Client: The target is an archaeal UPF0033 domain-containing protein, and the site is a stretch of strand with neighbouring loops and a helix.

Target sequence: MAGVDAHPPATHRLDVLGFFCPVPVAKTKEALDDLEPGAVLEVLADDPETLHDMPMLIGRGPHKLVGVEEQRGEIRFLIEVIA

Starting nanobody: EVQLVESGGGLVQPGGSLRLSCAASGFTFRDYAMGWFRQAPGQEREFVALIRWGSGRTDYEDSAKGRFTISRDNAKNTVYLQMNSLKPEDTGVYFCAAASHLLAINEEADYWGQGTQVTVSS

The two are predicted to dock like this:
Amino acid sequence: MAGVDAHPPATHRLDVLGFFCPVPVAKTKEALDDLEPGAVLEVLADDPETLHDMPMLIGRGPHKLVGVEEQRGEIRFLIEVIA
Amino acid sequence: EVQLVESGGGLVQPGGSLRLSCAASGFTFRDYAMGWFRQAPGQEREFVALIRWGSGRTDYEDSAKGRFTISRDNAKNTVYLQMNSLKPEDTGVYFCAAASHLLAINEEADYWGQGTQVTVSS
């Protein structure tokens, strides 16, 4: 490979801490629909159901889940918005 | 129009207490996270405390933990900062801030108040 595959840094942050299923996924879908291709959305959640539901949502659509990190009860998803 | 109006600042001795209030109008208060930031002369504005919508989860900068308490009253559209065990290092202008769920990555808030002065000196 001529280069290293890397996602660009986040351009937007969606804060859904304190929300439970289905709100975090619903708000993520709304944000993704509003963002332009090339945006990188960081989603902050603390509902453990998002570890299951977010990859399912993203996997069925055009956008790319490029990172998941869990620390101190917070879950951070990094999603690339694709045209 | 959106307004955030801080009050409750003043001069206090080290070890003293102050309670700041921020009255909000012009937006649906319960849908916004509310926060406090402070700025000392010649310094960058720094995060102090945040209280979120939903569960009301709070976050504090390290030096405020155990001394400051942020709270909100959604019926009064007001956020509070109870500051106890005040130190000279807490001196500065305290700004109320309001943030929606979605922000550009380098923004800290959508709306800002004008600030209230807190001075801690012997």
């Amino acid at each position: 490979m001529a280069g290293v595959d890397a996602h660009p840094p986040a351009t937007h942050r969606l804060d859904v801490l304190g929300f439970f299923c289905p709100v975090p996924v619903a708000k993520t879908k709304e944000a993704l629909d509003d963002l332009e291709p090339g945006a990188v959305l960081e989603v902050l959640a603390d509902d453990p159901e998002t570890l299951h539901d977010m990859p399912m949502l993203i996997g069925r659509g055009p956008h790319k889940l490029v990172g998941v990190e869990e620390q101190r009860g917070e879950i951070r998803f990094l999603i690339e918005v694709i045209a | 129009e959106v307004q955030l109006v801080e009050s409750g600042g003043g001069l206090v001795q080290p070890g003293g207490s102050l309670r700041l209030s921020c009255a909000a109008s012009g937006f649906t208060f319960r849908d916004y996270a509310m926060g406090w930031f402070r700025q000392a002369p010649g310094q960058e504005r720094e995060f102090v405390a945040l209280i979120r919508w939903g569960s009301g989860r709070t976050d504090y900068e390290d030096s405020a933990k155990g001394r400051f308490t942020i709270s909100r009253d959604n019926a009064k559209n007001t956020v509070y900062l109870q500051m106890n065990s005040l130190k000279p290092e807490d001196t500065g202008v305290y700004f109320c801030a309001a943030a929606s769920h979605l922000l550009a990555i380098n923004e800290e808030a959508d709306y800002w108040g004008q600030g209230t002065q807190v001075t801690v000196s012997s």

How do they meet?

Consultant: All structures and outcomes here are computed, not measured, and numbering is sequential along each chain. The binder's CDR3 pairs its backbone with target Thr11, Arg13 and Asp15, while CDR2 reaches Asp15, Leu17, Phe19, Asp46 and Glu74. Each mutant is compared with the reference, the best design so far.

Client: How does binding shift, if at all, with His101 to Leu and Ala104 to Pro?

Consultant: Predicted binding shifts upward, making this mutant the reference. Leu101 keeps the backbone pairing with target Asp15 and the contact with Lys27, but loses another hydrogen bond and the Phe19 contact. Position 104 only grazes the target either way. Proline may stiffen CDR3, but neither substitution can be credited alone.

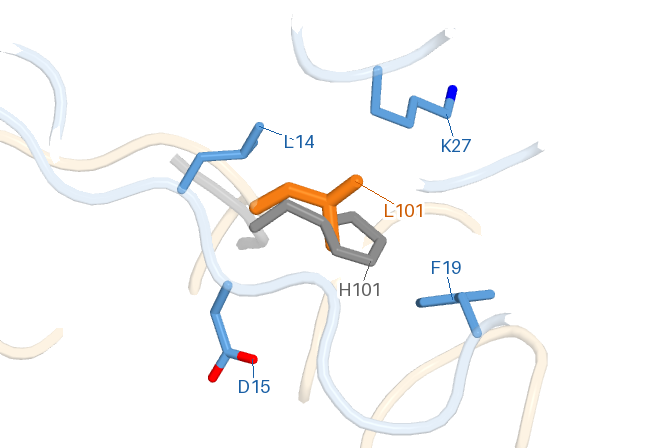
His101 to Leu, with the old side chain gray, the new one orange, and target Leu14, Asp15, Phe19 and Lys27 blue. Here and below, any dashes link polar atoms that lie close in one sampled model; the text follows the consensus of the predictions, so the two can differ.

Client: Does Trp53 to Leu reduce affinity?

Consultant: No, predicted affinity rises greatly, and this becomes the reference. Leu53 still rests against target Phe19 but leaves Lys27, while binder Ser55 gains hydrogen bonds to target Gly18. The smaller side chain may let CDR2 settle closer.

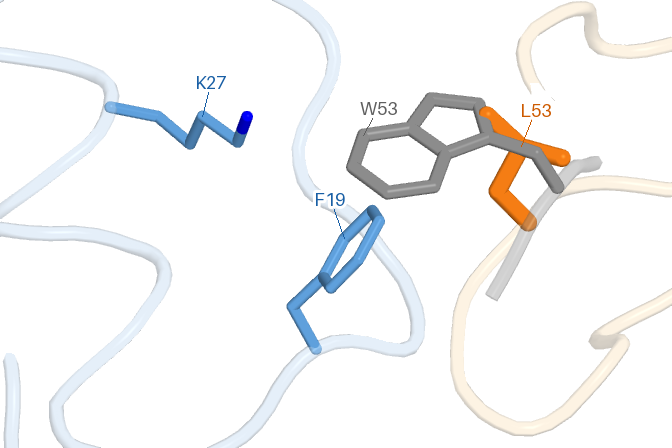
Trp53 to Leu, beside target Phe19 and Lys27.

Client: True or false: Leu53 to His changes binding very little.

Consultant: False; modelled binding deteriorates, so leucine stays. Histidine also touches target Phe19, but binder Ser55 loses its backbone pairing with target Gly18. A polar ring probably suits this spot less well.

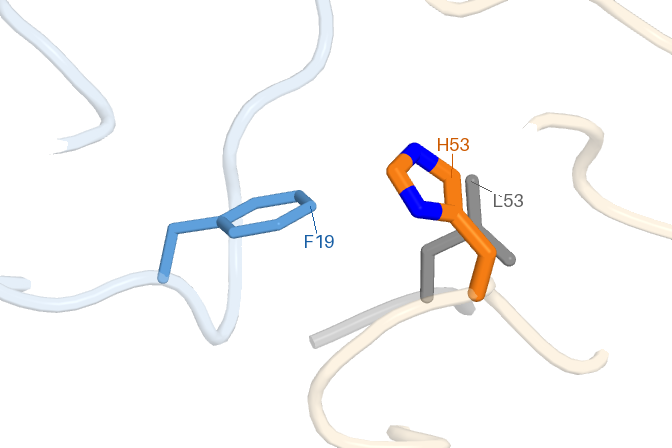
Leu53 to His, beside target Phe19.

Client: Could Leu53 to Val, Arg57 to Ile, Leu103 to Tyr and Ile105 to Phe weaken the interaction?

Consultant: Yes, they are predicted to weaken it greatly, and no reliable pose emerges. Isoleucine cannot make Arg57's salt bridges to target Asp46 and Glu74, and the aromatics may crowd CDR3, but the causes cannot be separated.

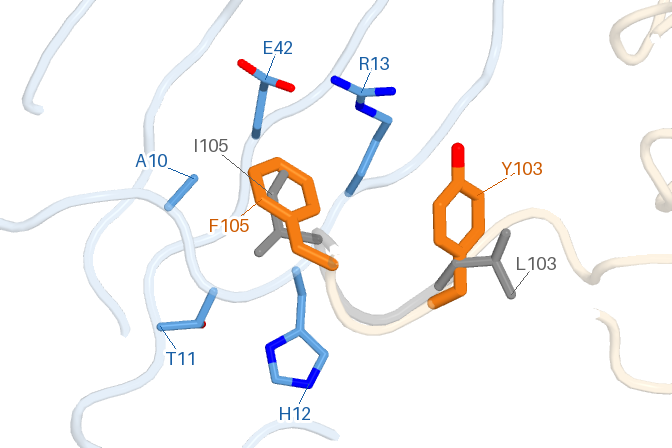
Ile105 to Phe and Leu103 to Tyr, with target Ala10 through Arg13 and Glu42.

Client: Which way does binding move with Arg57 to Lys and Ala99 to Arg?

Consultant: Predicted binding stays about level, so the reference stands. Lys57 keeps the salt bridge to target Asp46 but loses Glu74 and Leu17. Arg99 bridges to target Asp15, where alanine had no lasting contact. The gain and loss may cancel.

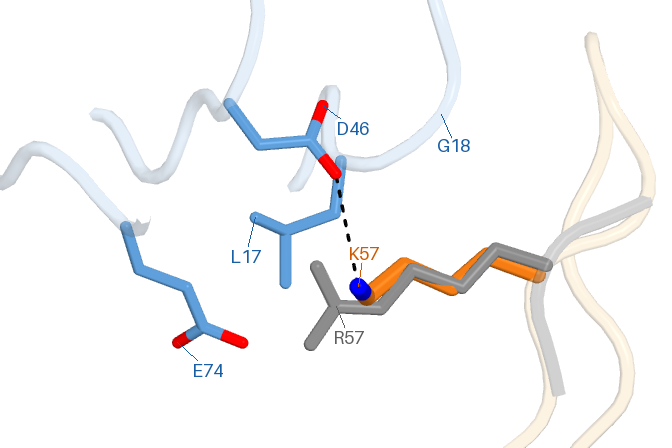
Arg57 to Lys, with target Leu17, Gly18, Asp46 and Glu74.

Client: Does Arg57 to Gln lower affinity?

Consultant: Yes, computed affinity decreases. Neutral glutamine gives up both salt bridges and only skims target Leu17, Gly18 and Asp46. This acidic patch appears to prefer a positive partner.

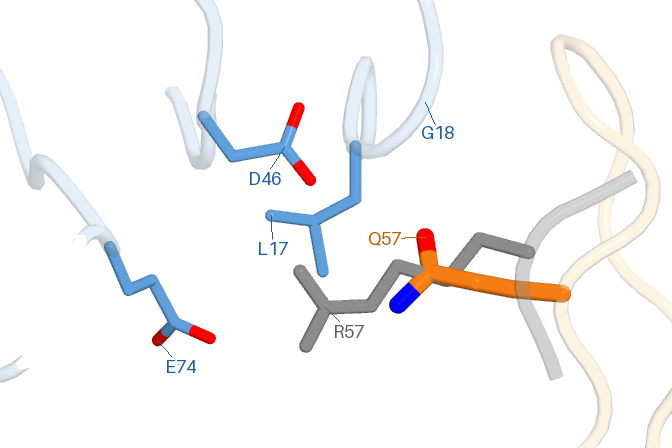
Arg57 to Gln, with target Leu17, Gly18, Asp46 and Glu74.

Client: True or false: Leu102 to Asp with Leu103 to Asp makes little difference.

Consultant: False; predicted binding deteriorates sharply, with no dependable pose. In the reference, Leu102 lies against target Leu14 and Ala31, and Leu103 pairs backbones with Arg13. Burying charge against that nonpolar surface is probably costly.

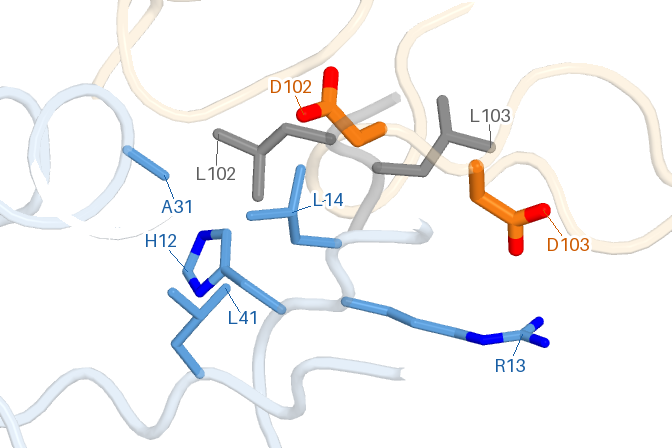
Leu102 to Asp and Leu103 to Asp, near target Arg13, Leu14 and Ala31.

Client: Could Leu50 to Ile, Ser55 to Gly, Arg57 to Lys and Ala99 to Arg weaken binding?

Consultant: Unlikely; they are expected to strengthen it, and all four enter the reference. Arg99 again bridges to target Asp15, and Lys57 bridges to Asp46 while also touching Leu17 and Gly18. Gly55 loses serine's hydrogen bonds to Gly18, and position 50 still has no stable contact. Since the substitutions at 57 and 99 are about neutral as a pair, Ile50, Gly55 or both seem to matter, perhaps by letting CDR2 adjust.

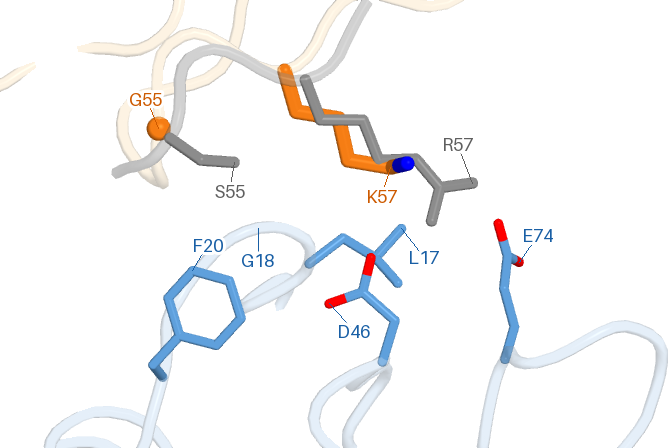
Arg57 to Lys and Ser55 to Gly, near target Leu17, Gly18, Asp46 and Glu74.

Client: How does binding shift with Pro104 to Asn and Ile105 to Pro?

Consultant: It shifts far downward in the prediction. Asn104 swaps packing on target His12 for a hydrogen bond. Ile105 covers target Ala10 through Arg13, whereas proline touches only Thr11 and, lacking an amide hydrogen, loses the backbone bond there. Binder Leu101 and Leu102 also shed contacts, suggesting a looser CDR3.

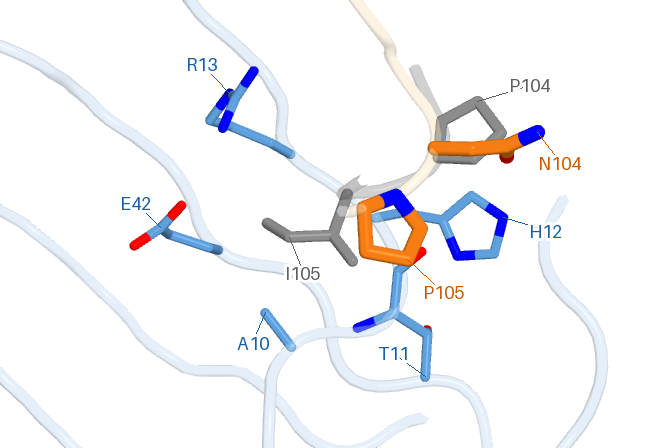
Ile105 to Pro and Pro104 to Asn, with target Ala10 through Arg13 and Glu42.

Client: Does Ile105 to Gln alone reduce affinity?

Consultant: Yes, predicted affinity falls steeply. Glutamine keeps the backbone bond to target Thr11 and adds a hydrogen bond to Glu42, yet no longer packs against His12 and Arg13. Nonpolar coverage seems worth more here than the added polar bond.

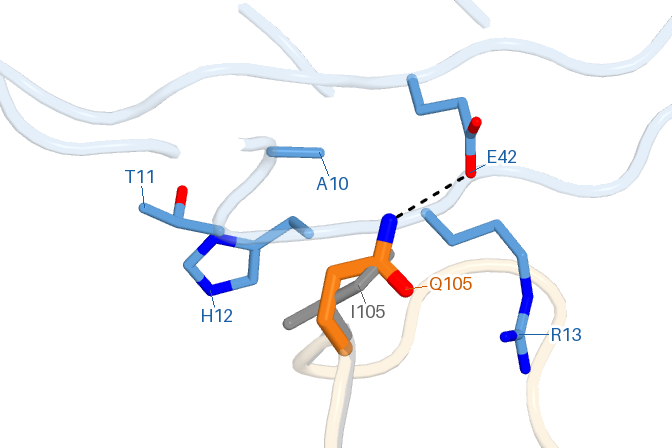
Ile105 to Gln, with target Ala10 through Arg13 and Glu42.

Client: True or false: Arg99 to Asn leaves binding much the same.

Consultant: False; computed binding worsens. The shorter, neutral asparagine loses the salt bridge to target Asp15 and finds no steady replacement. This single substitution supports a real contribution from Arg99 in the model.

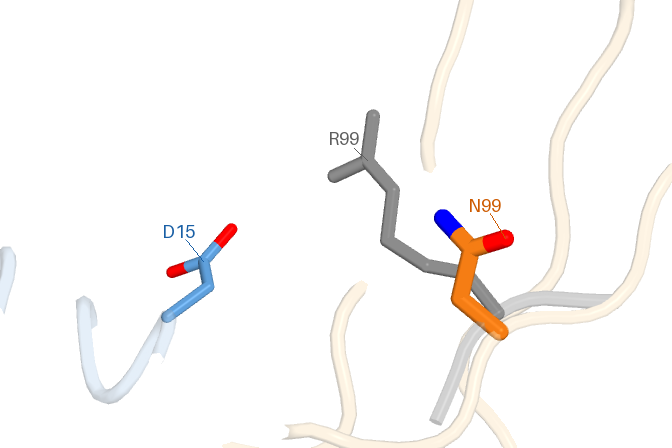
Arg99 to Asn, beside target Asp15.

Client: Could Leu53 to Ala and Leu103 to Trp weaken the interaction?

Consultant: Yes, a large weakening is predicted. Ala53 still touches target Phe19, and Trp103 keeps its backbone bond while adding contacts with Arg13 and Asp15. Binder Ile105 loses target His12, but the contacts hardly explain so large a drop.

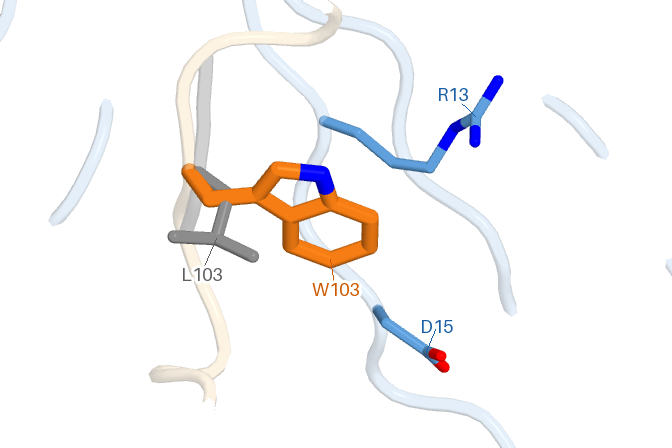
Leu103 to Trp, beside target Arg13 and Asp15.

Client: What shift, if any, comes with Leu101 to Gln and Leu103 to Ala?

Consultant: Modelled binding drops a long way. Both positions keep their backbone bonds. Gln101 adds hydrogen bonds to target Asp15 and Lys27 but loses Phe19, which Leu101 touches in the current reference. Lost nonpolar bulk at either position may be responsible.

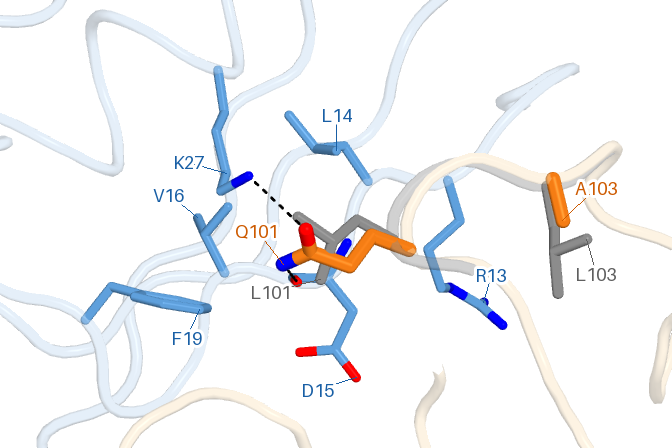
Leu101 to Gln and Leu103 to Ala, near target Arg13, Asp15, Phe19 and Lys27.

Client: Do Arg52 to Ile, Lys57 to His, Leu102 to Asp and Pro104 to Trp reduce affinity?

Consultant: Yes, expected affinity decreases greatly, and the mutant cannot be placed with confidence. It removes the side chains at 52 and 57 that bridge to target Asp15 and Asp46, and puts charge where leucine meets Leu14 and Ala31. Any of the four substitutions could contribute.

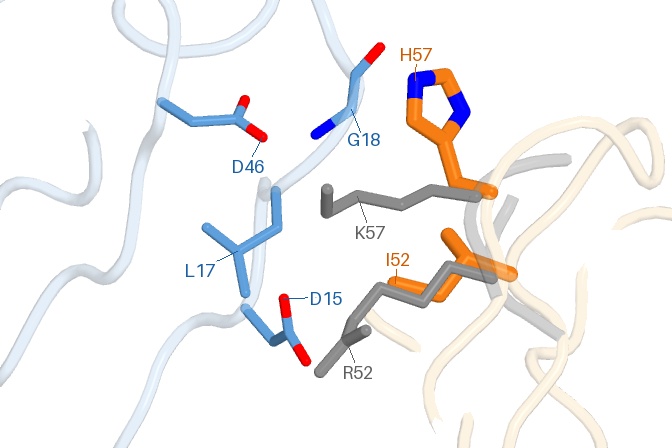
Lys57 to His and Arg52 to Ile, laid onto the reference pose, with target Asp15, Leu17, Gly18 and Asp46.

Client: True or false: Leu101 to Gly, Leu103 to Trp, Ile105 to Pro and Glu107 to Phe change binding very little.

Consultant: False; predicted binding is far poorer, and the pose is uncertain. Glu107 has no regular target contact, but the other three positions pair with target Asp15, Arg13 and Thr11. Flexible glycine and restrictive proline plausibly disturb that pairing.

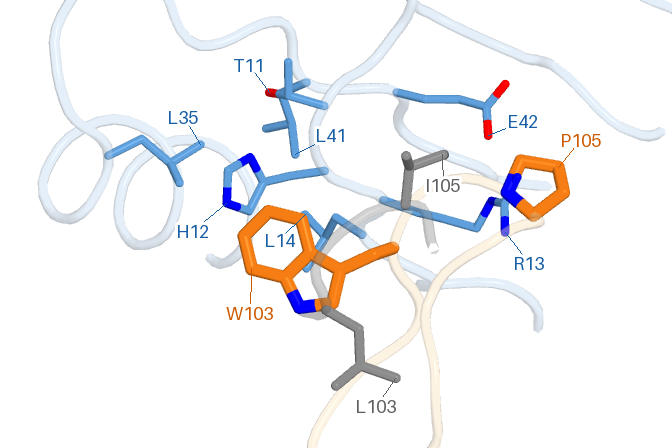
Ile105 to Pro and Leu103 to Trp, laid onto the reference pose, near target Thr11 through Leu14.

Client: Could Gly54 to Tyr, Gly55 to Gln, Leu102 to Gln and Leu103 to Thr weaken binding?

Consultant: Yes, severely according to the prediction, which yields no trustworthy pose. Both glycines brush the target loop at Gly18, where larger residues may not fit, and Gln102 makes a nonpolar contact position polar. Their separate effects are unknown.

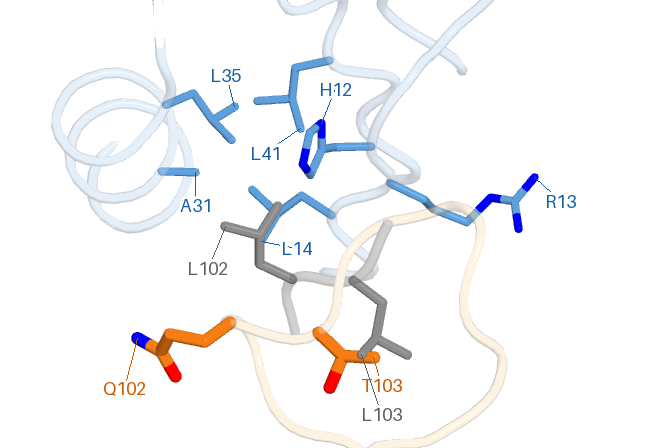
Leu102 to Gln and Leu103 to Thr, laid onto the reference pose, near target Arg13, Leu14 and Ala31.

Client: Which design ranks best overall?

Consultant: The reference carrying Ile50, Leu53, Gly55, Lys57, Arg99, Leu101 and Pro104. It is predicted to bind far better than the start, with a confidently modelled interface.

Its sequence: EVQLVESGGGLVQPGGSLRLSCAASGFTFRDYAMGWFRQAPGQEREFVAIIRLGGGKTDYEDSAKGRFTISRDNAKNTVYLQMNSLKPEDTGVYFCAARSLLLPINEEADYWGQGTQVTVSS

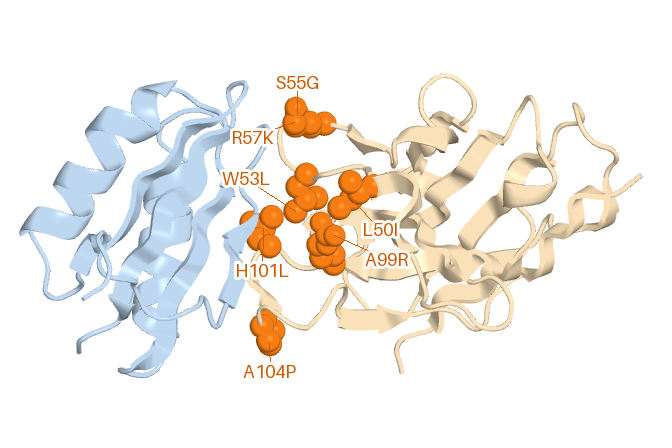
The final complex, with the target pale blue, the binder pale orange and side chains differing from the start as orange spheres.

Client: What does this target want from a binder?

Consultant: The predictions favor a CDR3 whose positions 101, 103 and 105 pair backbones with target Asp15, Arg13 and Thr11, and whose contacting side chains are aliphatic. Leu101 meets target Phe19 and Lys27, Leu102 meets Leu14 and Ala31, Pro104 meets His12, and Ile105 spans Ala10 through Arg13. In CDR2, leucine at 53 suits target Phe19 better than tryptophan or histidine. Positive charges complete the interface, with Arg52 and Arg99 facing target Asp15 and Lys57 facing Asp46.

They disfavor neutral amides at 57 or 99 and glutamine at 105. On the less direct evidence of combined substitutions, they also disfavor polar residues at 102, proline at 105 and replacing Leu103.